Sequence changes in a 67-residue minibinder against a bacterial (2Fe-2S) ferredoxin domain-containing protein

The target is a (2Fe-2S) ferredoxin domain-containing protein from Bacteria, and the binder is a minibinder of 67 residues.

Target sequence: MSGVDPRARLEAIARALSIGRAERHVFVCVPSCAKCAPPGAGERAWKHLKKRLKELGLDSPPPRWRGEPLEKLPETPAGTGRVLRTKVDCLRICEQGPIVVVYPDGTWYRGVDEQVMERIVTEHLVAGRPVEEHVFAVAPL

Starting binder sequence: NSEREGIRILERRARELMASGISRSERIWQLLQSLAAAFERLGLSKSERRRLERAYMRLVQRIRRAQ

Predicted starting complex, target first:
């Protein structure tokens, strides 16, 4: 047994992922069903988000740190970790998808294909301007 | 051309930010704002935007290594 407190390890992982330091959290609905969007559309939007956040240096370190001792967990390079992103099976709005919400703003988007996702990244996440024609609700937390 | 103009804008901004007293993370954030502004002001093709982004990331690495 390593003797490391299991809670302390989770805390260290959270720090490496910038949980608590991120300015935005994007949730993308990628359901297993086809009710809300054409097949594969949610997955393509999700993959586009991941690629773009990495290319712009906005996401957290990659998960290659898994299994490493605490002292080997990656440091967060300057400028990274500003945006967390999570794929979810359902946000319970099962039509006119892909559905995306950005917190803490509480901006809910419909019809988020790859092109709309690109606009969310550059206009909303970087420039602070929601993509208004795709917004259907605003409910900040 | 518009790509060259975008690169000049980013390089000038990076020099200004390197001389500023703000943190490296804030320098990078402000440089990213300049990239976004260049996308809106300049008529860049898709390939030109990606090349400008790569120039942006090279400047980010310079900022990360500075001081």
């Amino acid at each position: 047994m390593s003797g490391v407190d299991p809670r302390a390890r989770l805390e260290a992982i959270a720090r490496a992922l910038s949980i608590g330091r991120a300015e935005r959290h994007v949730f993308v609905c990628v359901p297993s069903c086809a009710k809300c969007a054409p097949p594969g559309a949610g997955e393509r939007a999700w993959k586009h988000l991941k690629k773009r956040l990495k290319e712009l240096g906005l996401d957290s370190p990659p998960p290659r740190w898994r299994g490493e001792p605490l002292e080997k967990l990656p440091e967060t390079p300057a400028g990274t970790g500003r945006v967390l992103r999570t794929k979810v099976d359902c946000l319970r709005i099962c039509e006119q998808g892909p559905i995306v919400v950005v917190y803490p703003d509480g901006t809910w988007y419909r019809g988020v294909d790859e092109q709309v996702m690109e606009r969310i990244v550059t206009e909303h996440l970087v420039a602070g301007r929601p993509v208004e024609e795709h917004v259907f609700a605003v409910a900040p937390l | 051309n518009s790509e060259r103009e975008g690169i000049r804008i980013l390089e000038r901004r990076a020099r200004e930010l390197m001389a500023s007293g703000i943190s490296r993370s804030e320098r990078i954030w402000q440089l990213l704002q300049s990239l976004a502004a260049a996308f809106e002001r300049l008529g860049l093709s898709k390939s030109e935007r990606r090349r400008l982004e790569r120039a942006y990331m090279r400047l980010v690495q310079r900022i990360r290594r500075a001081q």

All structures and outcomes described here are computed predictions; none has been measured in an experiment.

Trial 1 makes two changes to the starting binder, Arg27 to Lys in helix 2 and Ala55 to Arg in helix 3. Together they are predicted to improve binding, and the pair becomes the running best. Neither position has a steady contact with the target before or after, so any benefit is indirect. Elsewhere in the model, binder Glu26 gains a salt bridge with target Arg82, Trp29 reaches target Leu58, and Ala36 touches target Val126. Binder Arg50 is no longer crowded by the like charge of target Arg52, nor Glu53 by that of target Glu118, though Met57 loses target Leu56. Better-matched charges may contribute, but the two changes cannot be separated.

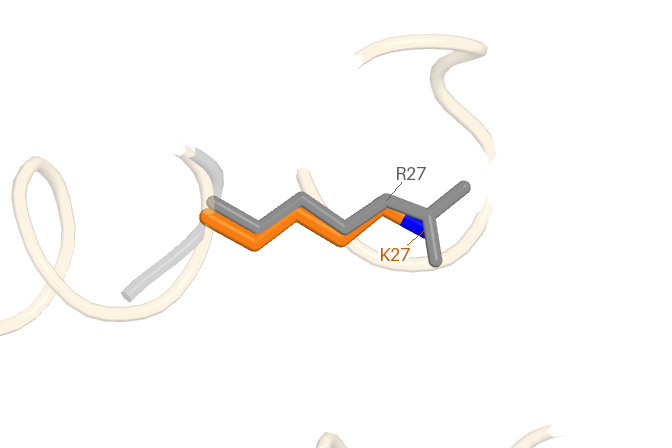
Close-up of Arg27 to Lys, with the old side chain in gray and the new one in orange; target residues are blue in these views, but none is close enough to be drawn here. Only one of the repeated predictions is pictured each time, with dashes for its possible hydrogen bonds; a bond that most other predictions lack is treated as absent in the text.

Trial 2 changes Ser25 to Glu and Ala36 to His in helix 2, and Ser47 to Ala in helix 3. The set is predicted to be advantageous and is carried forward as the new running best. Ser25 offers only a backbone hydrogen bond to target Arg82. Glu25 keeps that bond, and its side chain adds a hydrogen bond to the backbone of target Gly79 and rests against Ala78. His36 extends the old contact with target Val126 to Thr122 and Ala127, and hydrogen-bonds to Arg129. Residue 47 touches nothing in either form. A negative charge near Arg82 and a larger side chain by Val126 plausibly help, although the salt bridge from Glu26 to Arg82 is lost and the credit stays shared.

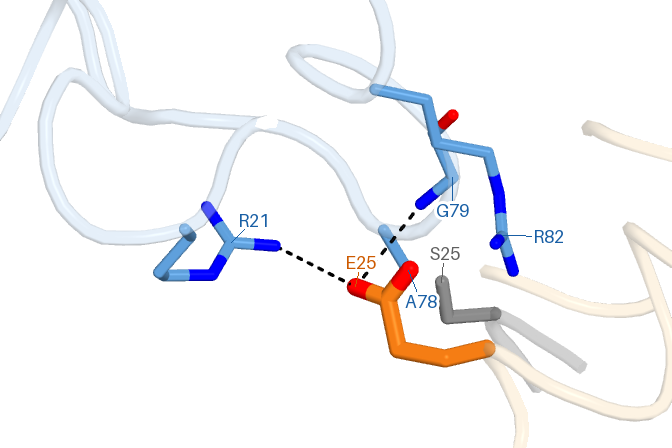
Close-up of Ser25 to Glu, drawn with target residues Arg21, Ala78, Gly79 and Arg82.

Trial 3 makes a single change, Glu25 to Ser. It is predicted to impair binding, so the running best stands. Ser25 keeps the backbone hydrogen bond to target Arg82 and gains another hydrogen bond to that residue, but gives up the contact with Ala78 and the bond to the backbone of Gly79. Serine is smaller than glutamate and uncharged, which probably suits this arginine-bearing part of the target less well.

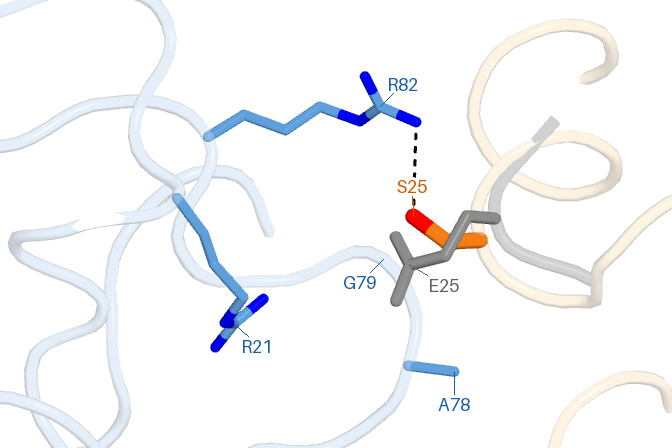
Close-up of Glu25 to Ser, drawn with target residues Arg21, Ala78, Gly79 and Arg82.

Trial 4 tests the same position with Glu25 to Asn. This too is predicted to be damaging, and the change is not kept. Asn25 retains both hydrogen bonds, to the backbone of target Gly79 and from its own backbone to Arg82; only the contact with Ala78 disappears. Since the bonds survive, the lost negative charge and shorter side chain are the likelier reasons.

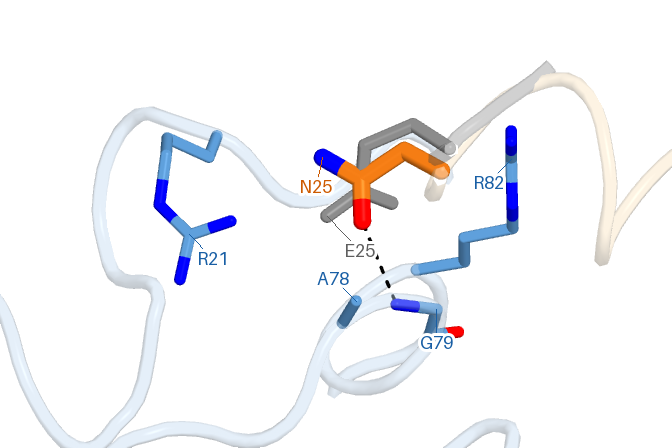
Close-up of Glu25 to Asn, drawn with target residues Arg21, Ala78, Gly79 and Arg82.

Trial 5 combines Glu25 to Thr with Trp29 to Gln, both in helix 2. The pair is predicted to be strongly damaging, and the running best is unchanged. In that design, Glu25 holds its contacts with target Ala78, Gly79 and Arg82, while Trp29 lies against Arg82 and Val126. The model cannot place the variant reliably, so its new contacts cannot be read. Glutamine lacks the broad aromatic surface of tryptophan, which may matter here, but the two changes are not separated.

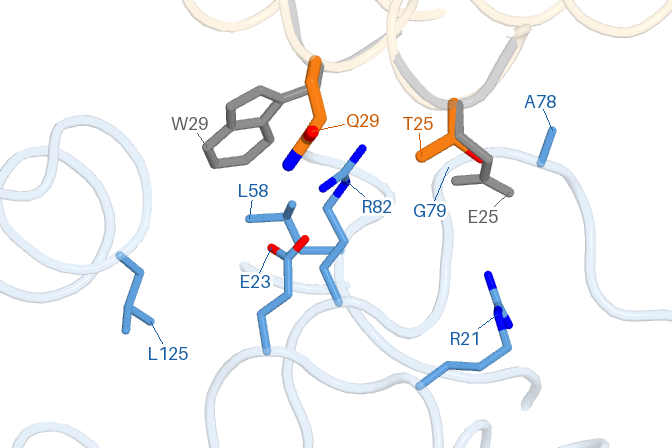
Close-up of Glu25 to Thr and Trp29 to Gln, with the variant laid onto the earlier design's pose and target residues Arg21, Glu23, Leu58, Ala78, Gly79, Arg82 and Leu125 drawn.

Trial 6 changes Glu40 to Gln, near the end of helix 2. It is predicted to be tolerated, with no clear gain or loss, and the running best remains as it was. Glu40 forms a salt bridge with target Arg129, whereas uncharged Gln40 makes only a marginal contact there. The salt bridge therefore seems to add little to the predicted binding.

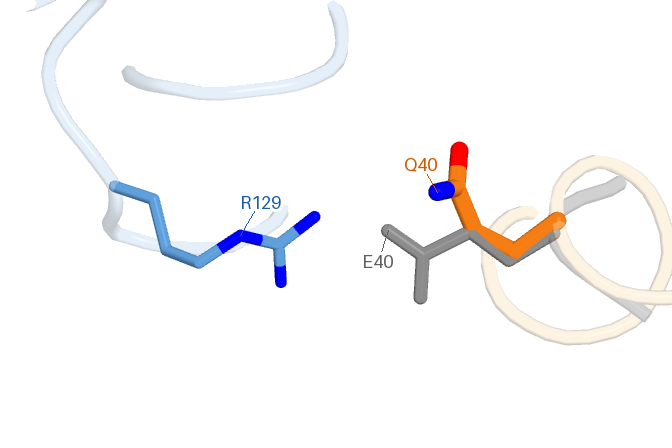
Close-up of Glu40 to Gln, drawn with target residue Arg129.

Trial 7 changes Met57 to Ile in helix 3. This single change is predicted to impair binding severely, and it is dropped. Met57 rests against target Leu56 and Gly57; Ile57 touches Glu55 instead. The disturbance spreads to helix 2, where Glu25 loses its contacts with Ala78, Gly79 and Arg82 and shifts to Thr80. New contacts from Ile28 to Thr80 and from Glu26 to Arg82 evidently do not compensate. Isoleucine is shorter and branched, so it probably cannot fill the space that the long, flexible methionine occupies.

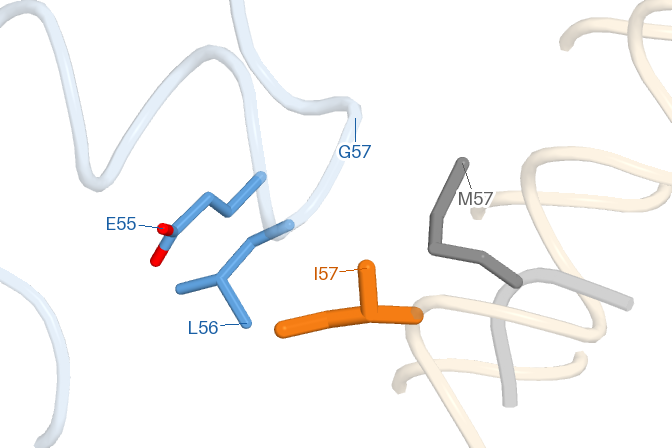
Close-up of Met57 to Ile, drawn with target residues Glu55, Leu56 and Gly57.

Trial 8 pairs Arg50 to Lys with Glu53 to Asn, both in helix 3. The combination is predicted to be highly damaging and is not adopted. Beforehand, Arg50 forms a salt bridge with target Glu118 despite the nearby like charge of Arg52, and Glu53 forms one with Arg52 while touching Leu56. No reliable placement is available for the variant. Lysine preserves the charge at 50, whereas asparagine removes it at 53, so losing the partner for Arg52 is a reasonable suspect, though not an isolated one.

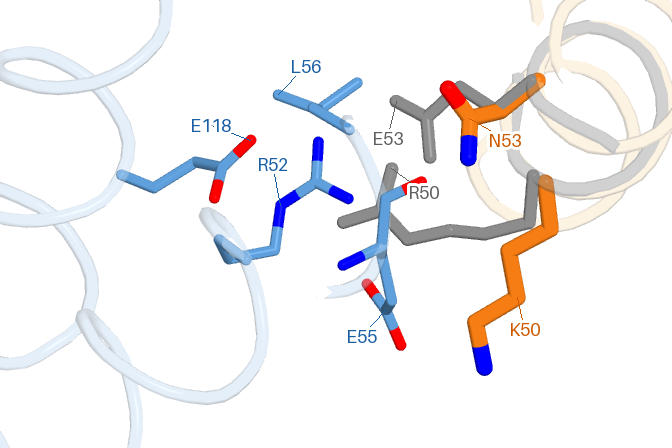
Close-up of Glu53 to Asn and Arg50 to Lys, with the variant laid onto the earlier design's pose and target residues Arg52, Glu55, Leu56 and Glu118 drawn.

Trial 9 makes three changes: His36 to Glu, Glu53 to Thr and Met57 to Arg. They are predicted to be severely damaging together, and the running best holds. The changes replace His36 beside target Thr122, Val126, Ala127 and Arg129, Glu53 with its salt bridge to Arg52, and Met57 against Leu56 and Gly57. The variant's own contacts are too uncertain to interpret. Putting a charge where Met57 meets nonpolar Leu56 is a likely problem, but the share of each change is unknown.

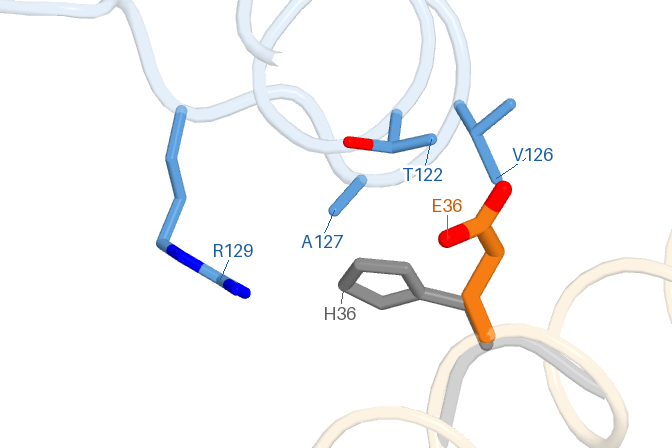
Close-up of His36 to Glu, with the variant laid onto the earlier design's pose and target residues Thr122, Val126, Ala127 and Arg129 drawn.

Trial 10 changes Arg24 to Ala in helix 2. It is predicted to improve binding and becomes part of the running best. Both the arginine and the alanine make only slight contact with target Ala78, so the contacts do not explain the gain.

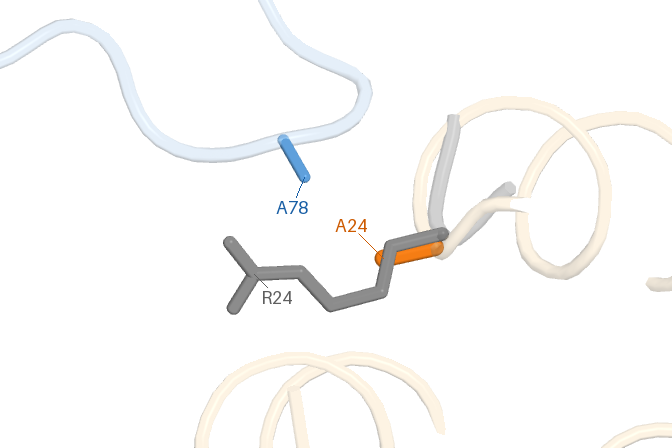
Close-up of Arg24 to Ala, drawn with target residue Ala78.

Trial 11 brings together Glu25 to Asp, Trp29 to Gln and Gln67 to Leu, the last in the loop at the binder's end. The set is predicted to be strongly damaging and is discarded. Glu25 and Trp29 have the contacts already described, while Gln67 only grazes target Ala78. Again the variant has no dependable pose. Asp25 keeps the negative charge on a shorter side chain, so charge alone does not rescue this combination; the loss of aromatic Trp29 may weigh more.

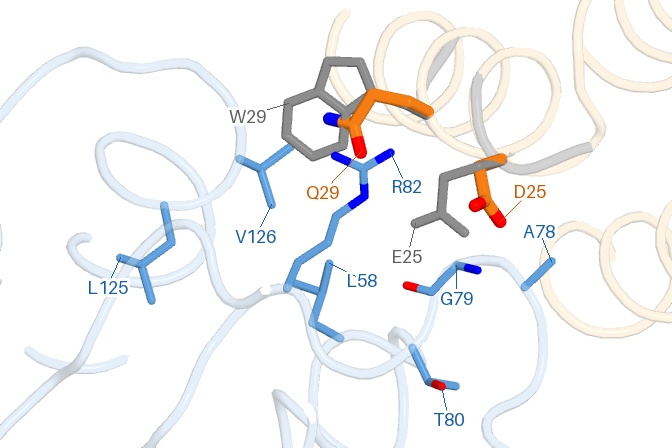
Close-up of Glu25 to Asp and Trp29 to Gln, with the variant laid onto the earlier design's pose and target residues Leu58, Ala78, Gly79, Thr80, Arg82, Leu125 and Val126 drawn.

Trial 12 changes Ala24 to Val and Leu35 to Pro, both in helix 2. Together they are predicted to be very damaging, and neither is retained. The original residues have only minor contacts, Ala24 with target Ala78 and Leu35 with target Leu56, and the variant's pose is unreliable. Proline fits poorly inside a helix, so a disturbed helix 2 is a plausible cause, though the valine is not cleared.

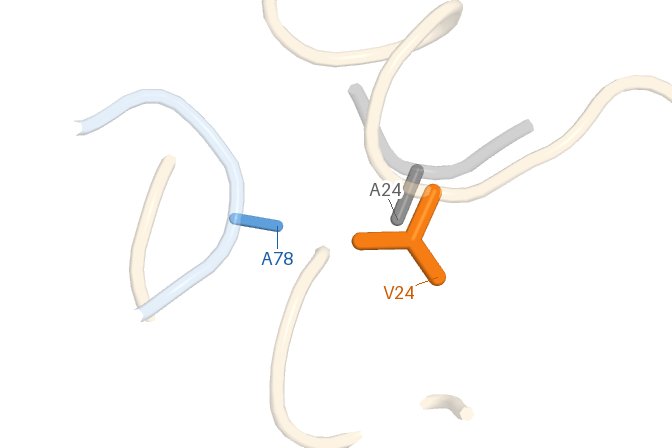
Close-up of Ala24 to Val, with the variant laid onto the earlier design's pose and target residue Ala78 drawn.

Trial 13 changes Arg15 to Glu in helix 1, His36 to Lys in helix 2 and Gln67 to Asn in the end loop. The trio is predicted to impair binding severely, leaving the running best in place. Residue 15 touches nothing in either form, Lys36 still lies against target Val126 and Ala127, and Asn67 loses the faint contact with Ala78. Nearby, Leu32 loses Val126 and Gln33 loses its hydrogen bond to that residue's backbone, while Phe39 moves onto it. A positive charge at 36, close to target Arg129, may be unfavorable, but this trial does not isolate it.

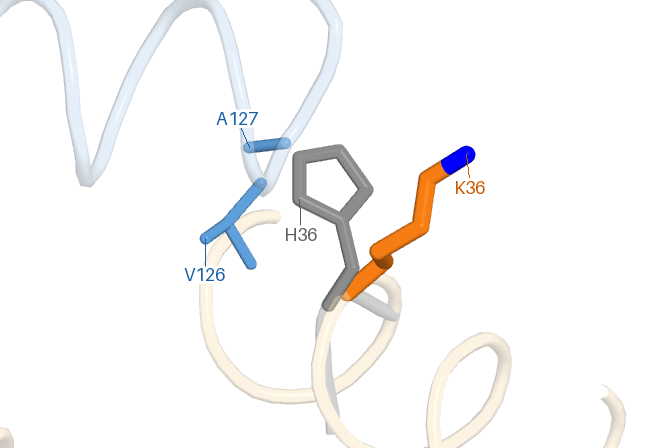
Close-up of His36 to Lys, with the old binder laid onto the new pose and target residues Val126 and Ala127 drawn.

Trial 14 changes Ala24 to Asp, Leu32 to Lys and Arg64 to His. This set is predicted to be profoundly damaging and is rejected. Leu32 rests against target Val126, and Arg64 lies along Pro77 and Ala78 with a hydrogen bond to the backbone of Ala78. The new contacts cannot be read with confidence. A charged lysine is a poor match for nonpolar Val126, which may explain part of the loss.

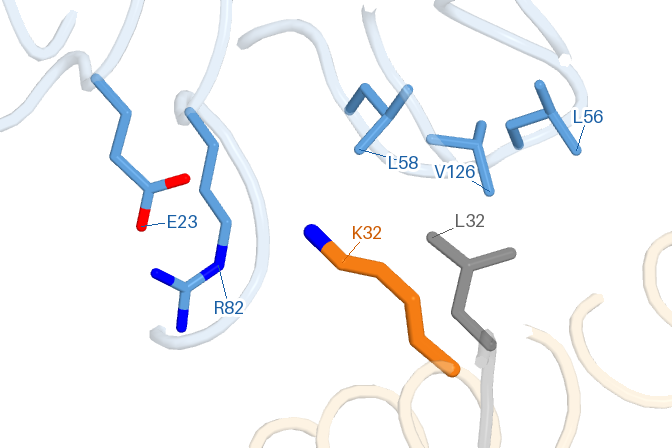
Close-up of Leu32 to Lys, drawn with target residues Glu23, Leu56, Leu58, Arg82 and Val126.

Trial 15 joins His36 to Gln with Arg50 to Lys. The pair is predicted to be tolerated, with binding about level, and the running best is kept. Gln36 touches target Thr122 and Val126 rather than Val126 and Ala127. Lys50 exchanges the salt bridge with Glu118 for one with Glu55, near the like charges of Lys51 and Arg52, while Met57 loses Leu56 and Gly57. Uncharged glutamine and positively charged lysine appear acceptable substitutes here, which turns suspicion in trial 8 toward Glu53.

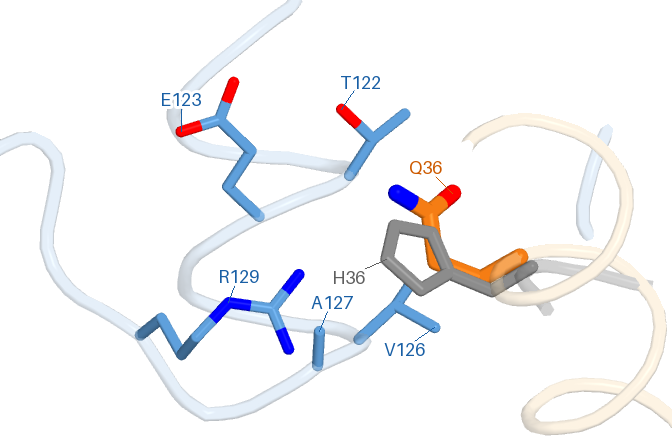
Close-up of His36 to Gln, drawn with target residues Thr122, Glu123, Val126, Ala127 and Arg129.

Trial 16 changes Glu25 to Asp, Leu32 to Tyr and Arg64 to Leu. The three are predicted to be strongly damaging in combination, and none is carried forward. They alter the contacts around target Ala78, Gly79 and Arg82, the contact with Val126, and the hydrogen bond from Arg64 to the backbone of Ala78. The pose is too uncertain to show what replaces them. Leucine cannot make that side-chain hydrogen bond, and tyrosine is bulkier than leucine, but no single cause stands out.

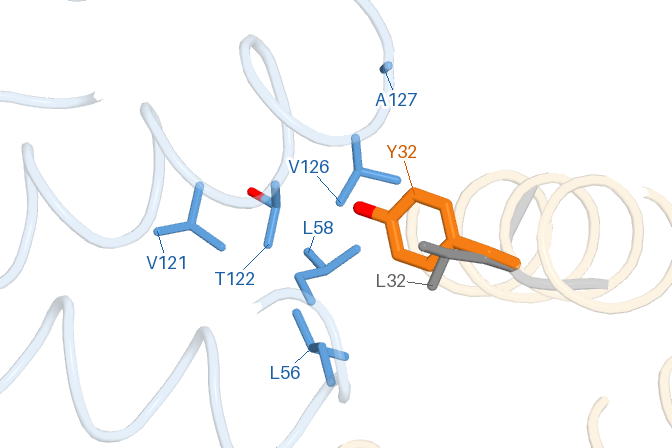
Close-up of Leu32 to Tyr, with the variant laid onto the earlier design's pose and target residues Leu56, Leu58, Val121, Thr122, Val126 and Ala127 drawn.

Trial 17 tests Arg15 to Glu alone. It is predicted to be neutral, and the running best stays the same. Neither side chain has a steady contact with the target, which fits the absence of an effect. The harm in trial 13 therefore more likely comes from Lys36, Asn67 or the combination.

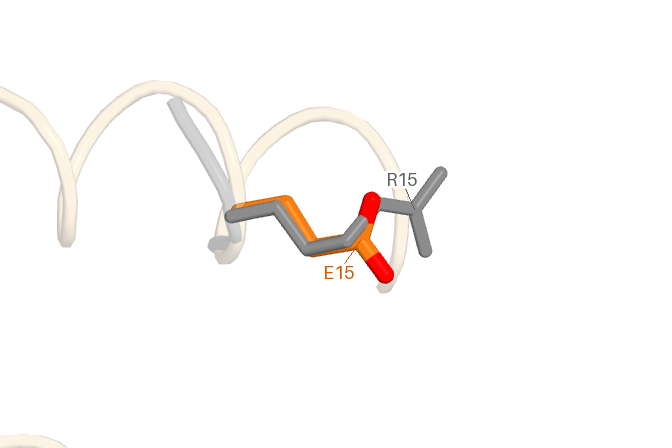
Close-up of Arg15 to Glu; no target residue is close enough to be drawn.

The overall best is the design from trial 10, which carries Ala24, Glu25, Lys27, His36, Ala47 and Arg55. It is predicted to bind far better than the starting binder, and its interface is modelled with confidence.

Best binder sequence: NSEREGIRILERRARELMASGISAEEKIWQLLQSLHAAFERLGLSKAERRRLERRYMRLVQRIRRAQ

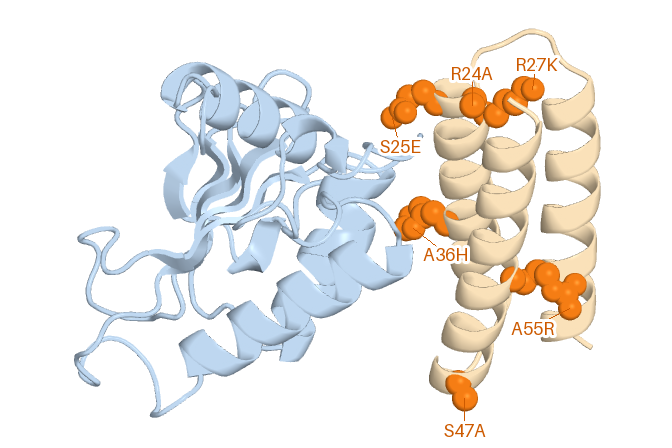
The whole final complex, with the target in pale blue, the binder in pale orange, and the side chains that differ from the start shown as orange spheres.

For this target, the predictions favor a binder whose helix 2 meets the loop around Ala78 to Arg82 and the helix around Val126, while helix 3 covers Arg52 to Leu56. Position 25 favors glutamate: serine and asparagine are each worse alone, and aspartate and threonine fail only in company. Position 57 favors methionine, since isoleucine alone is strongly damaging. Trp29, Leu32, Glu53 and Arg64 also appear important, suggesting a broad aromatic, a nonpolar side chain, a negative charge facing Arg52 and a hydrogen-bonding side chain near Ala78, but their replacements were tried only in combinations. Position 36 accepts histidine or glutamine, while lysine and glutamate there remain suspect. Position 50 seems to need only a positive charge, and the salt bridge from Glu40 looks dispensable. Alanine is preferred to arginine at 24, for reasons the contacts do not show. The predictions advise against losing negative charge beside Arg82, placing charge against Val126 or Leu56, and putting proline within helix 2, with the last two resting on combined changes.